Side-chain recognition between a nanobody and a translation initiation factor

The target is a translation initiation factor from Bacteroidota, possibly a single domain of it.

Target sequence: MVYSTDPNYSSDALGEPQDAEEVLSKDEQELRVQLERKNRGGKAVTLITGFVGSDDDLKTLGKMLKTRCGVGGSAKDGEIIVQGDHREKVMDILKKEGYRAKRIN

Starting nanobody, numbered sequentially along the chain: EVQLVESGGGLVQPGGSLRLSCAASGFYFNAYYMSWVRQAPGKGLEWVATIRLRGGEADYVDSVKGRFTISRDNAKKSLYLQMNSLRAEDTAVYYCAKLLFYLDDFEYRGQGTLVTVSS

Predicted starting complex, target first:
Amino acid sequence: MVYSTDPNYSSDALGEPQDAEEVLSKDEQELRVQLERKNRGGKAVTLITGFVGSDDDLKTLGKMLKTRCGVGGSAKDGEIIVQGDHREKVMDILKKEGYRAKRIN
Amino acid sequence: EVQLVESGGGLVQPGGSLRLSCAASGFYFNAYYMSWVRQAPGKGLEWVATIRLRGGEADYVDSVKGRFTISRDNAKKSLYLQMNSLRAEDTAVYYCAKLLFYLDDFEYRGQGTLVTVSS
């Protein structure tokens, strides 16, 4: 499930309603790609957000991006981080894989 | 269409507490960062707090740190602001905002809910 094994936050204790997470196909996604420097001592990362799908699918996408960019990063909590400024390469990879994505900055 | 509907405002004495709620619809709530912003009478918009996609990790303007807590419930598509130890300077219309980036420009905001802190 995309959102976590324990996202049934507020309503009440569990047994509660955990819903299936929303999942979009690649061409329905609206991924956002940006450079982020906040709280990083001037070091930059490429941040990918907007993914609607399971956590496992997020991790799979993150692994692909990190591997093809040749750098480290993370994929969790709805965010993918690729170390360094790889915005153009990430956009190219996403387009080739069939994702809708736009570069914010 | 994106809709953000704030509620929970009211009149409260200094030192009091309020919990604001924001009901969101028309977009995939869990894919967007969310913020509270406020506008005091005669002033511009002031950022108050922003929360990451899964919750738990949040940032606050210094003047509310330790007093306000932002949270989200992605299953209910809802954003919250718990406001404790309220002060007169917290008087404002509070808005729920949908963001494109963490701690950056917001895309949409609701109509707001008024918080008045007064004796």

All structures here are predicted, and every binding outcome is computed from them rather than measured.

1. Predicted binding with Y102F worsens. Binder Y102, in CDR3, only grazes target E36, yet without its hydroxyl the nanobody cannot be placed reliably. So marginal a contact does not explain the loss. The starting design remains the template, the best design so far.

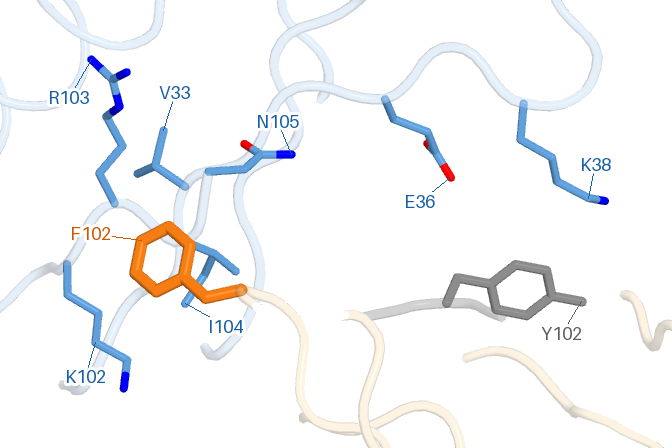
Y102F overlaid on the template pose, with the old side chain gray, the new one orange, and target residues including E36, K38 and I104 blue. Throughout, dashed lines are the polar contacts of just the one model drawn; the description keeps to bonds found in a majority of the models.

2. For this binder, Y33H is predicted to hinder binding severely. In CDR1, Y33 rests against target T49 and hydrogen-bonds to target E79, both strand residues. The shorter histidine probably cannot serve both partners. No dependable pose emerges, and tyrosine stays.

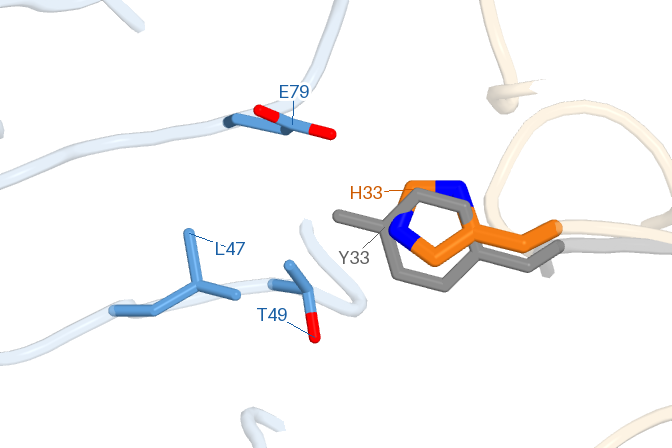
Y33H overlaid on the template pose beside target L47, T49 and E79.

3. When L53I+L103S is introduced into the template, modelled binding is weakened. Binder L53 in CDR2 lies against target G78, and binder L103 in CDR3 against target K38. Isoleucine branches closer to the backbone and serine offers little nonpolar surface, so either could loosen the packing. The variant's placement is uncertain, and both mutations are dropped.

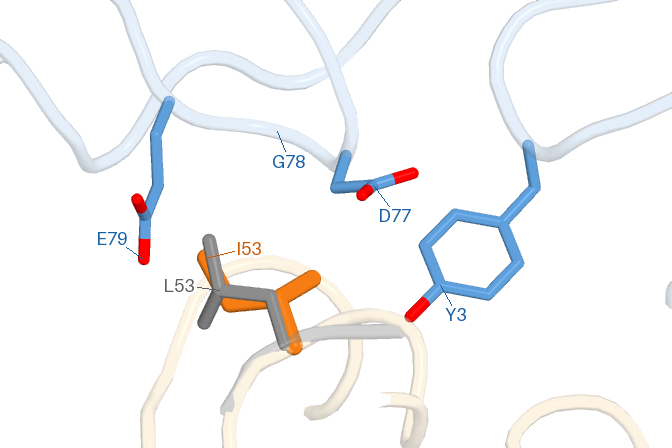
L53I overlaid on the template pose near target D77, G78 and E79.

4. The L100F variant's predicted engagement with the target fades. Binder L100, in CDR3, hydrogen-bonds to target R32 through its backbone. Phenylalanine could make the same bond, so the ring's bulk or shape may be the difficulty, though the model is too uncertain to show it. The template is unchanged.

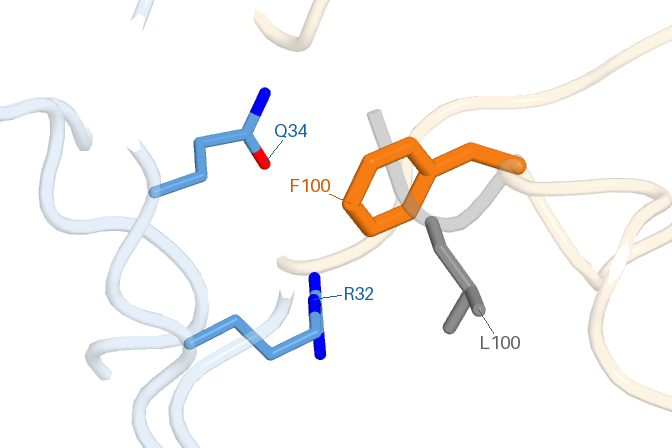
L100F with target R32 and Q34.

5. For R52K, the predicted outcome is a loss of affinity. Binder R52, in CDR2, forms a salt bridge with target E79. Lysine keeps the charge but yields no convincing complex, suggesting that arginine's reach or its forked guanidinium group matters. Arginine is retained.

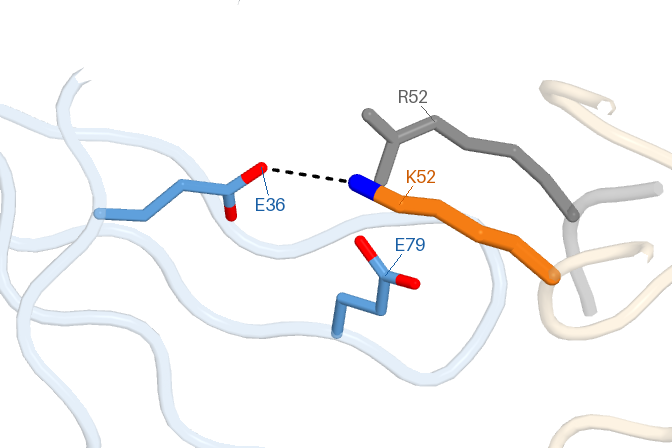
R52K with target E36 and E79.

6. Computed binding with A31V+F106Y worsens. In CDR1, A31 fits against target G50 while its backbone hydrogen-bonds to target R32; F106 in CDR3 has no consistent partner. Valine may crowd a close approach, but the pose is unresolved and the two effects cannot be separated. Neither mutation is kept.

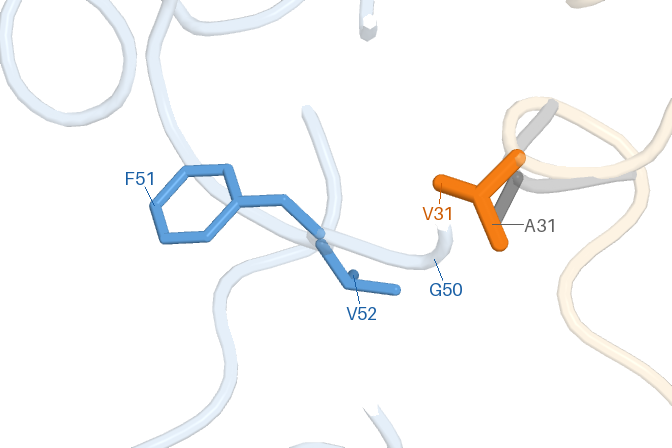
A31V overlaid on the template pose beside target G50, F51 and V52.

7. F101R is predicted to help binding greatly. In CDR3, F101 lies against target Q34 and I104. Arginine keeps the I104 contact, while the nanobody shifts and its L100 backbone loses the hydrogen bond to target R32. A flexible chain with a charged tip may suit this partly polar surface, although the contacts do not explain so large a gain. This variant becomes the template.

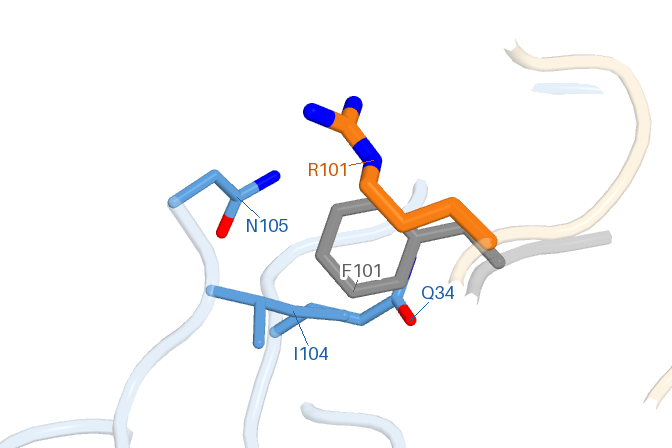
F101R with target Q34, I104 and N105.

8. When Y32R+R52G enters the template, predicted binding is greatly weakened. Binder Y32, in CDR1, leans on target R32, and binder R52 now bridges target E36 and E79, despite the like charge of target R40 nearby. The mutations bring a positive charge toward target R32 and remove the bridging side chain. Either could explain the lack of a settled pose, and both are discarded.

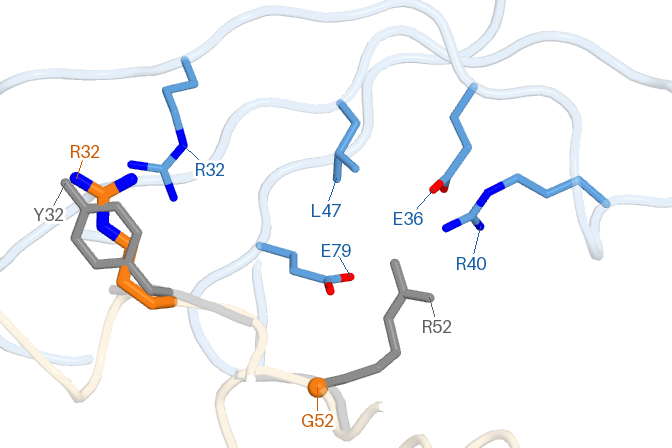
Y32R+R52G overlaid on the template pose near target R32, E36, R40 and E79.

9. The A31E+Y33F variant's modelled engagement fades sharply. Glutamate puts bulk and charge where alanine sat against target G50. Phenylalanine keeps a ring for target T49 but lacks the hydroxyl that bonded to target E79. Both are plausible costs, with no trustworthy structure to distinguish them, and the template stands.

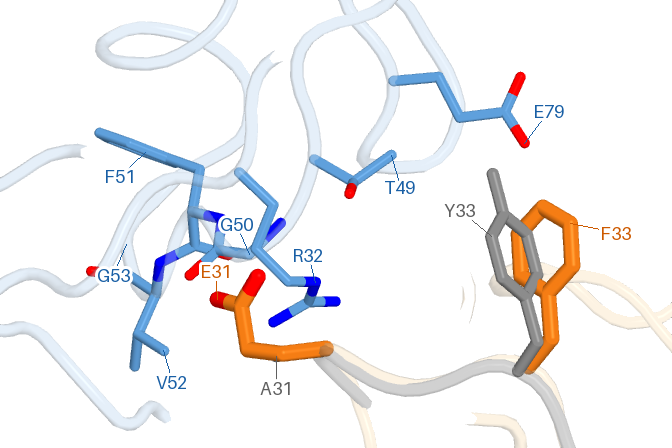
A31E+Y33F overlaid on the template pose near target R32, T49, G50 and E79.

10. For Y32D+R52Y, the prediction is a large loss of affinity. Aspartate might pair with target R32, but it gives up the ring that lay against that residue. Tyrosine at binder position 52 cannot replace the salt bridges to target E36 and E79. No clear binding mode is found, and the pair is set aside.

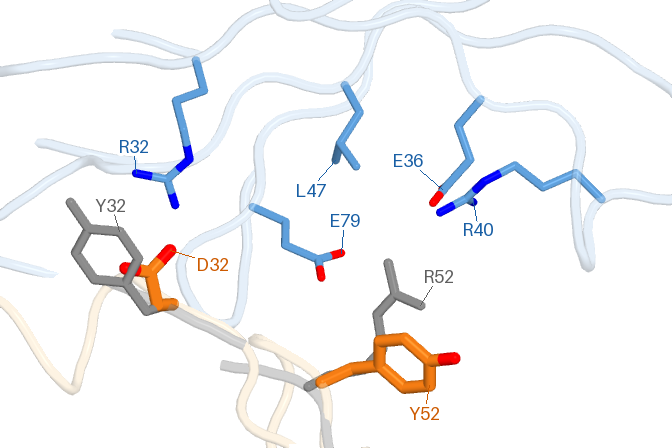
Y32D+R52Y overlaid on the template pose near target R32, E36, R40 and E79.

11. Predicted binding with Y33H, now on the template carrying F101R, worsens greatly. Tyrosine still touches target T49 and bonds to target E79, whereas histidine again leaves the complex ill defined. The preference for tyrosine appears to survive the shift in pose, and it stays.

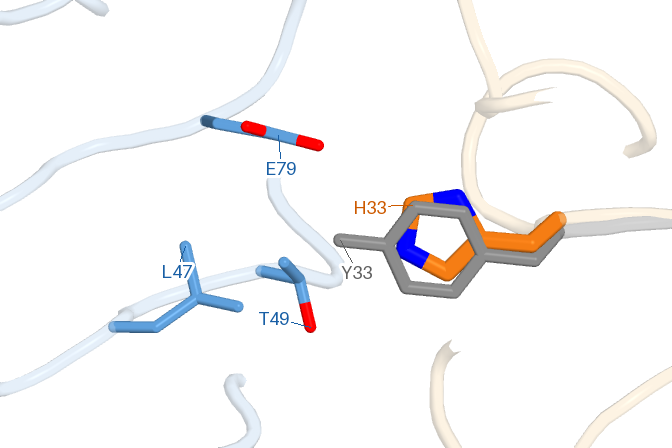
Y33H overlaid on the template pose with target L47, T49 and E79.

12. For this binder, Y28V+R54K is expected to hinder binding severely. In CDR1, Y28 spans target loop residues E22, L24 and V52, while R54 in CDR2 rests on target D77. Valine is probably too small to cover the first patch, although lysine may also contribute to the loss. The variant cannot be positioned with confidence and is dropped.

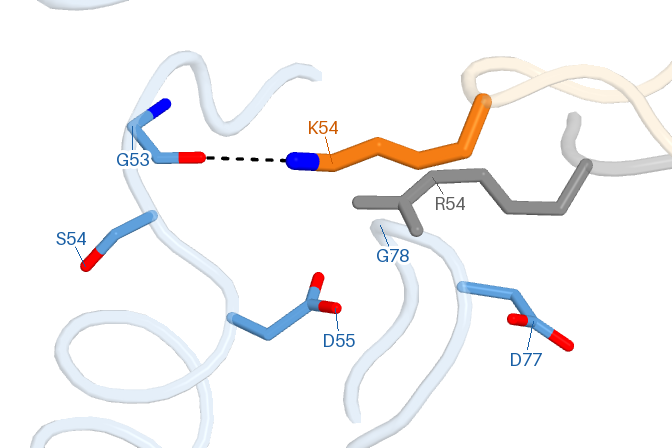
R54K with target D55, D77 and G78.

13. When Y28R is introduced, computed binding is greatly weakened. Arginine could in principle pair with target E22, but it is probably a poor substitute for a ring against the nonpolar target L24 and V52. No reliable arrangement results, and the template keeps Y28.

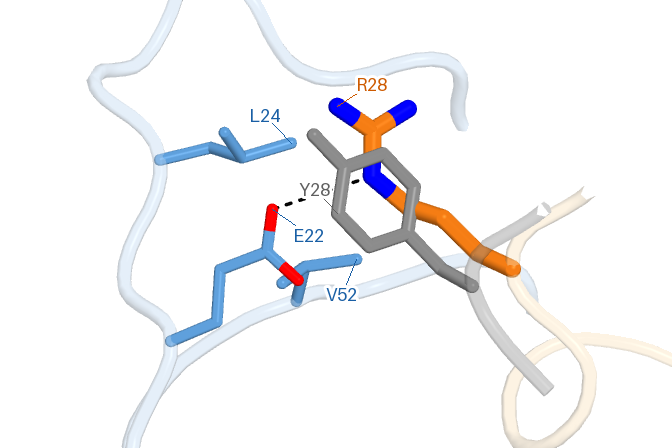
Y28R with target E22, L24 and V52.

14. The L103Q+E107Y variant's predicted engagement intensifies. Binder L103 by now only brushes target K38, and glutamine makes no lasting contact; position 107, also in CDR3, makes none before or after. The pose shifts, however, and binder R101 gains a hydrogen bond to the backbone of target I104. The benefit seems indirect and cannot be assigned to either mutation alone. Both join the template.

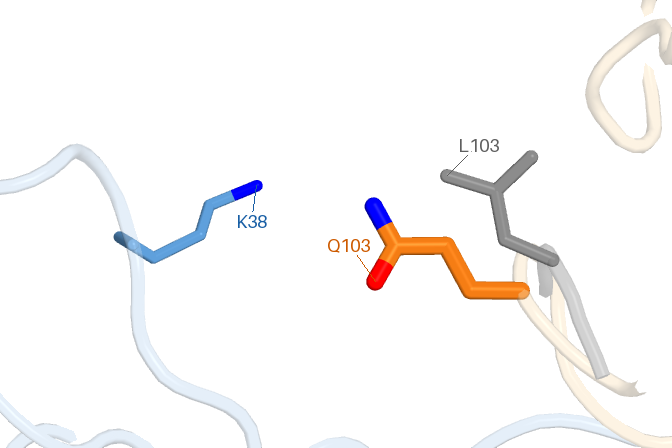
L103Q with target K38.

15. For R101Y, the predicted outcome is a loss of affinity. Tyrosine still lies against target I104 but loses the hydrogen bond to its backbone. As the nanobody moves, its R52 approaches the like charge of target R40 and its Y33 loses packing against target E79. These costs apparently outweigh the restored backbone bond between binder L100 and target R32, and arginine stays.

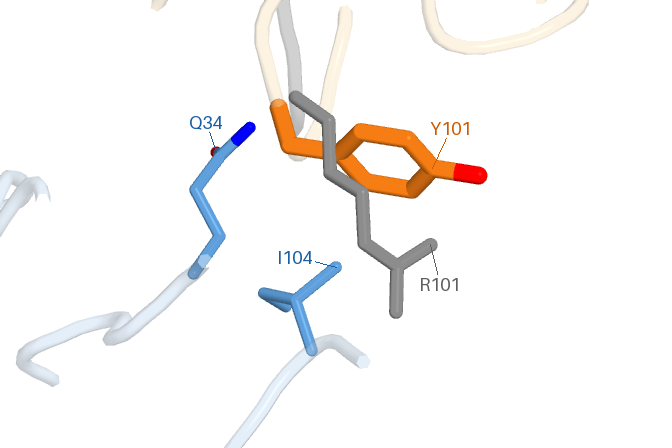
R101Y near target Q34 and I104, with the old binder overlaid on the new pose.

16. Modelled binding with N30L+L100E improves. Glutamate at binder position 100 preserves leucine's packing against target R32 and adds a salt bridge to target K102. In CDR1, position 30 trades a glancing contact with target E21 for equally light ones with target E22 and V52. The salt bridge is a plausible cause, but no variant isolates it. Both mutations are carried forward.

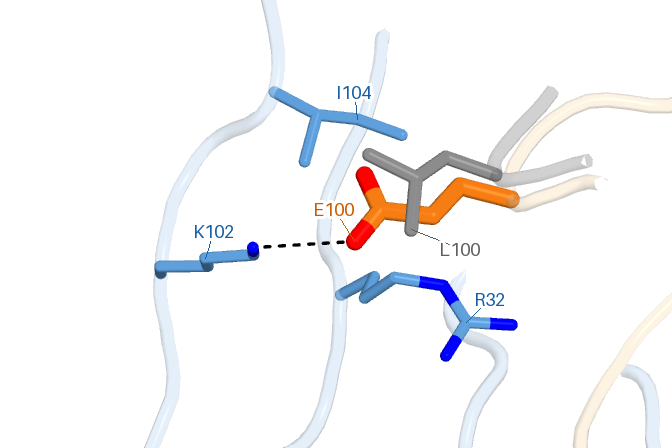
L100E with target R32, K102 and I104.

The best design overall is N30L+L100E+F101R+L103Q+E107Y. Its interface is modelled with confidence, and it is predicted to bind far better than the starting nanobody.

Final sequence: EVQLVESGGGLVQPGGSLRLSCAASGFYFLAYYMSWVRQAPGKGLEWVATIRLRGGEADYVDSVKGRFTISRDNAKKSLYLQMNSLRAEDTAVYYCAKLERYQDDFYYRGQGTLVTVSS

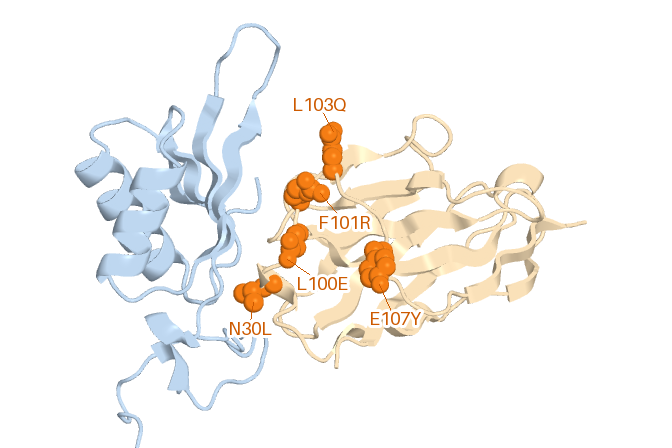
The final complex, with the target pale blue, the binder pale orange and the side chains that differ from the start as orange spheres.

Against this target, the predictions favor an aromatic CDR1: Y28 across target E22, L24 and V52, Y32 against target R32, and Y33 on target T49 with a hydrogen bond to target E79. They also appear to favor a small residue at binder position 31, beside target G50. In CDR2 they favor R52 paired with target E79, with L53 and R54 lying against target G78 and D77, respectively. Single mutations support the choices at binder positions 28, 33 and 52, whereas the others rest on paired changes.

In CDR3, the predictions favor arginine over an aromatic ring at position 101, against target I104, and tyrosine over phenylalanine at position 102. Binder E100, within reach of target K102, is favored together with L30, as is binder Q103 together with Y107. The binder changes to avoid are removing the CDR1 tyrosines, replacing R52 even with lysine, and placing phenylalanine at position 100. A complementary charge alone does not appear to make up for lost aromatic packing.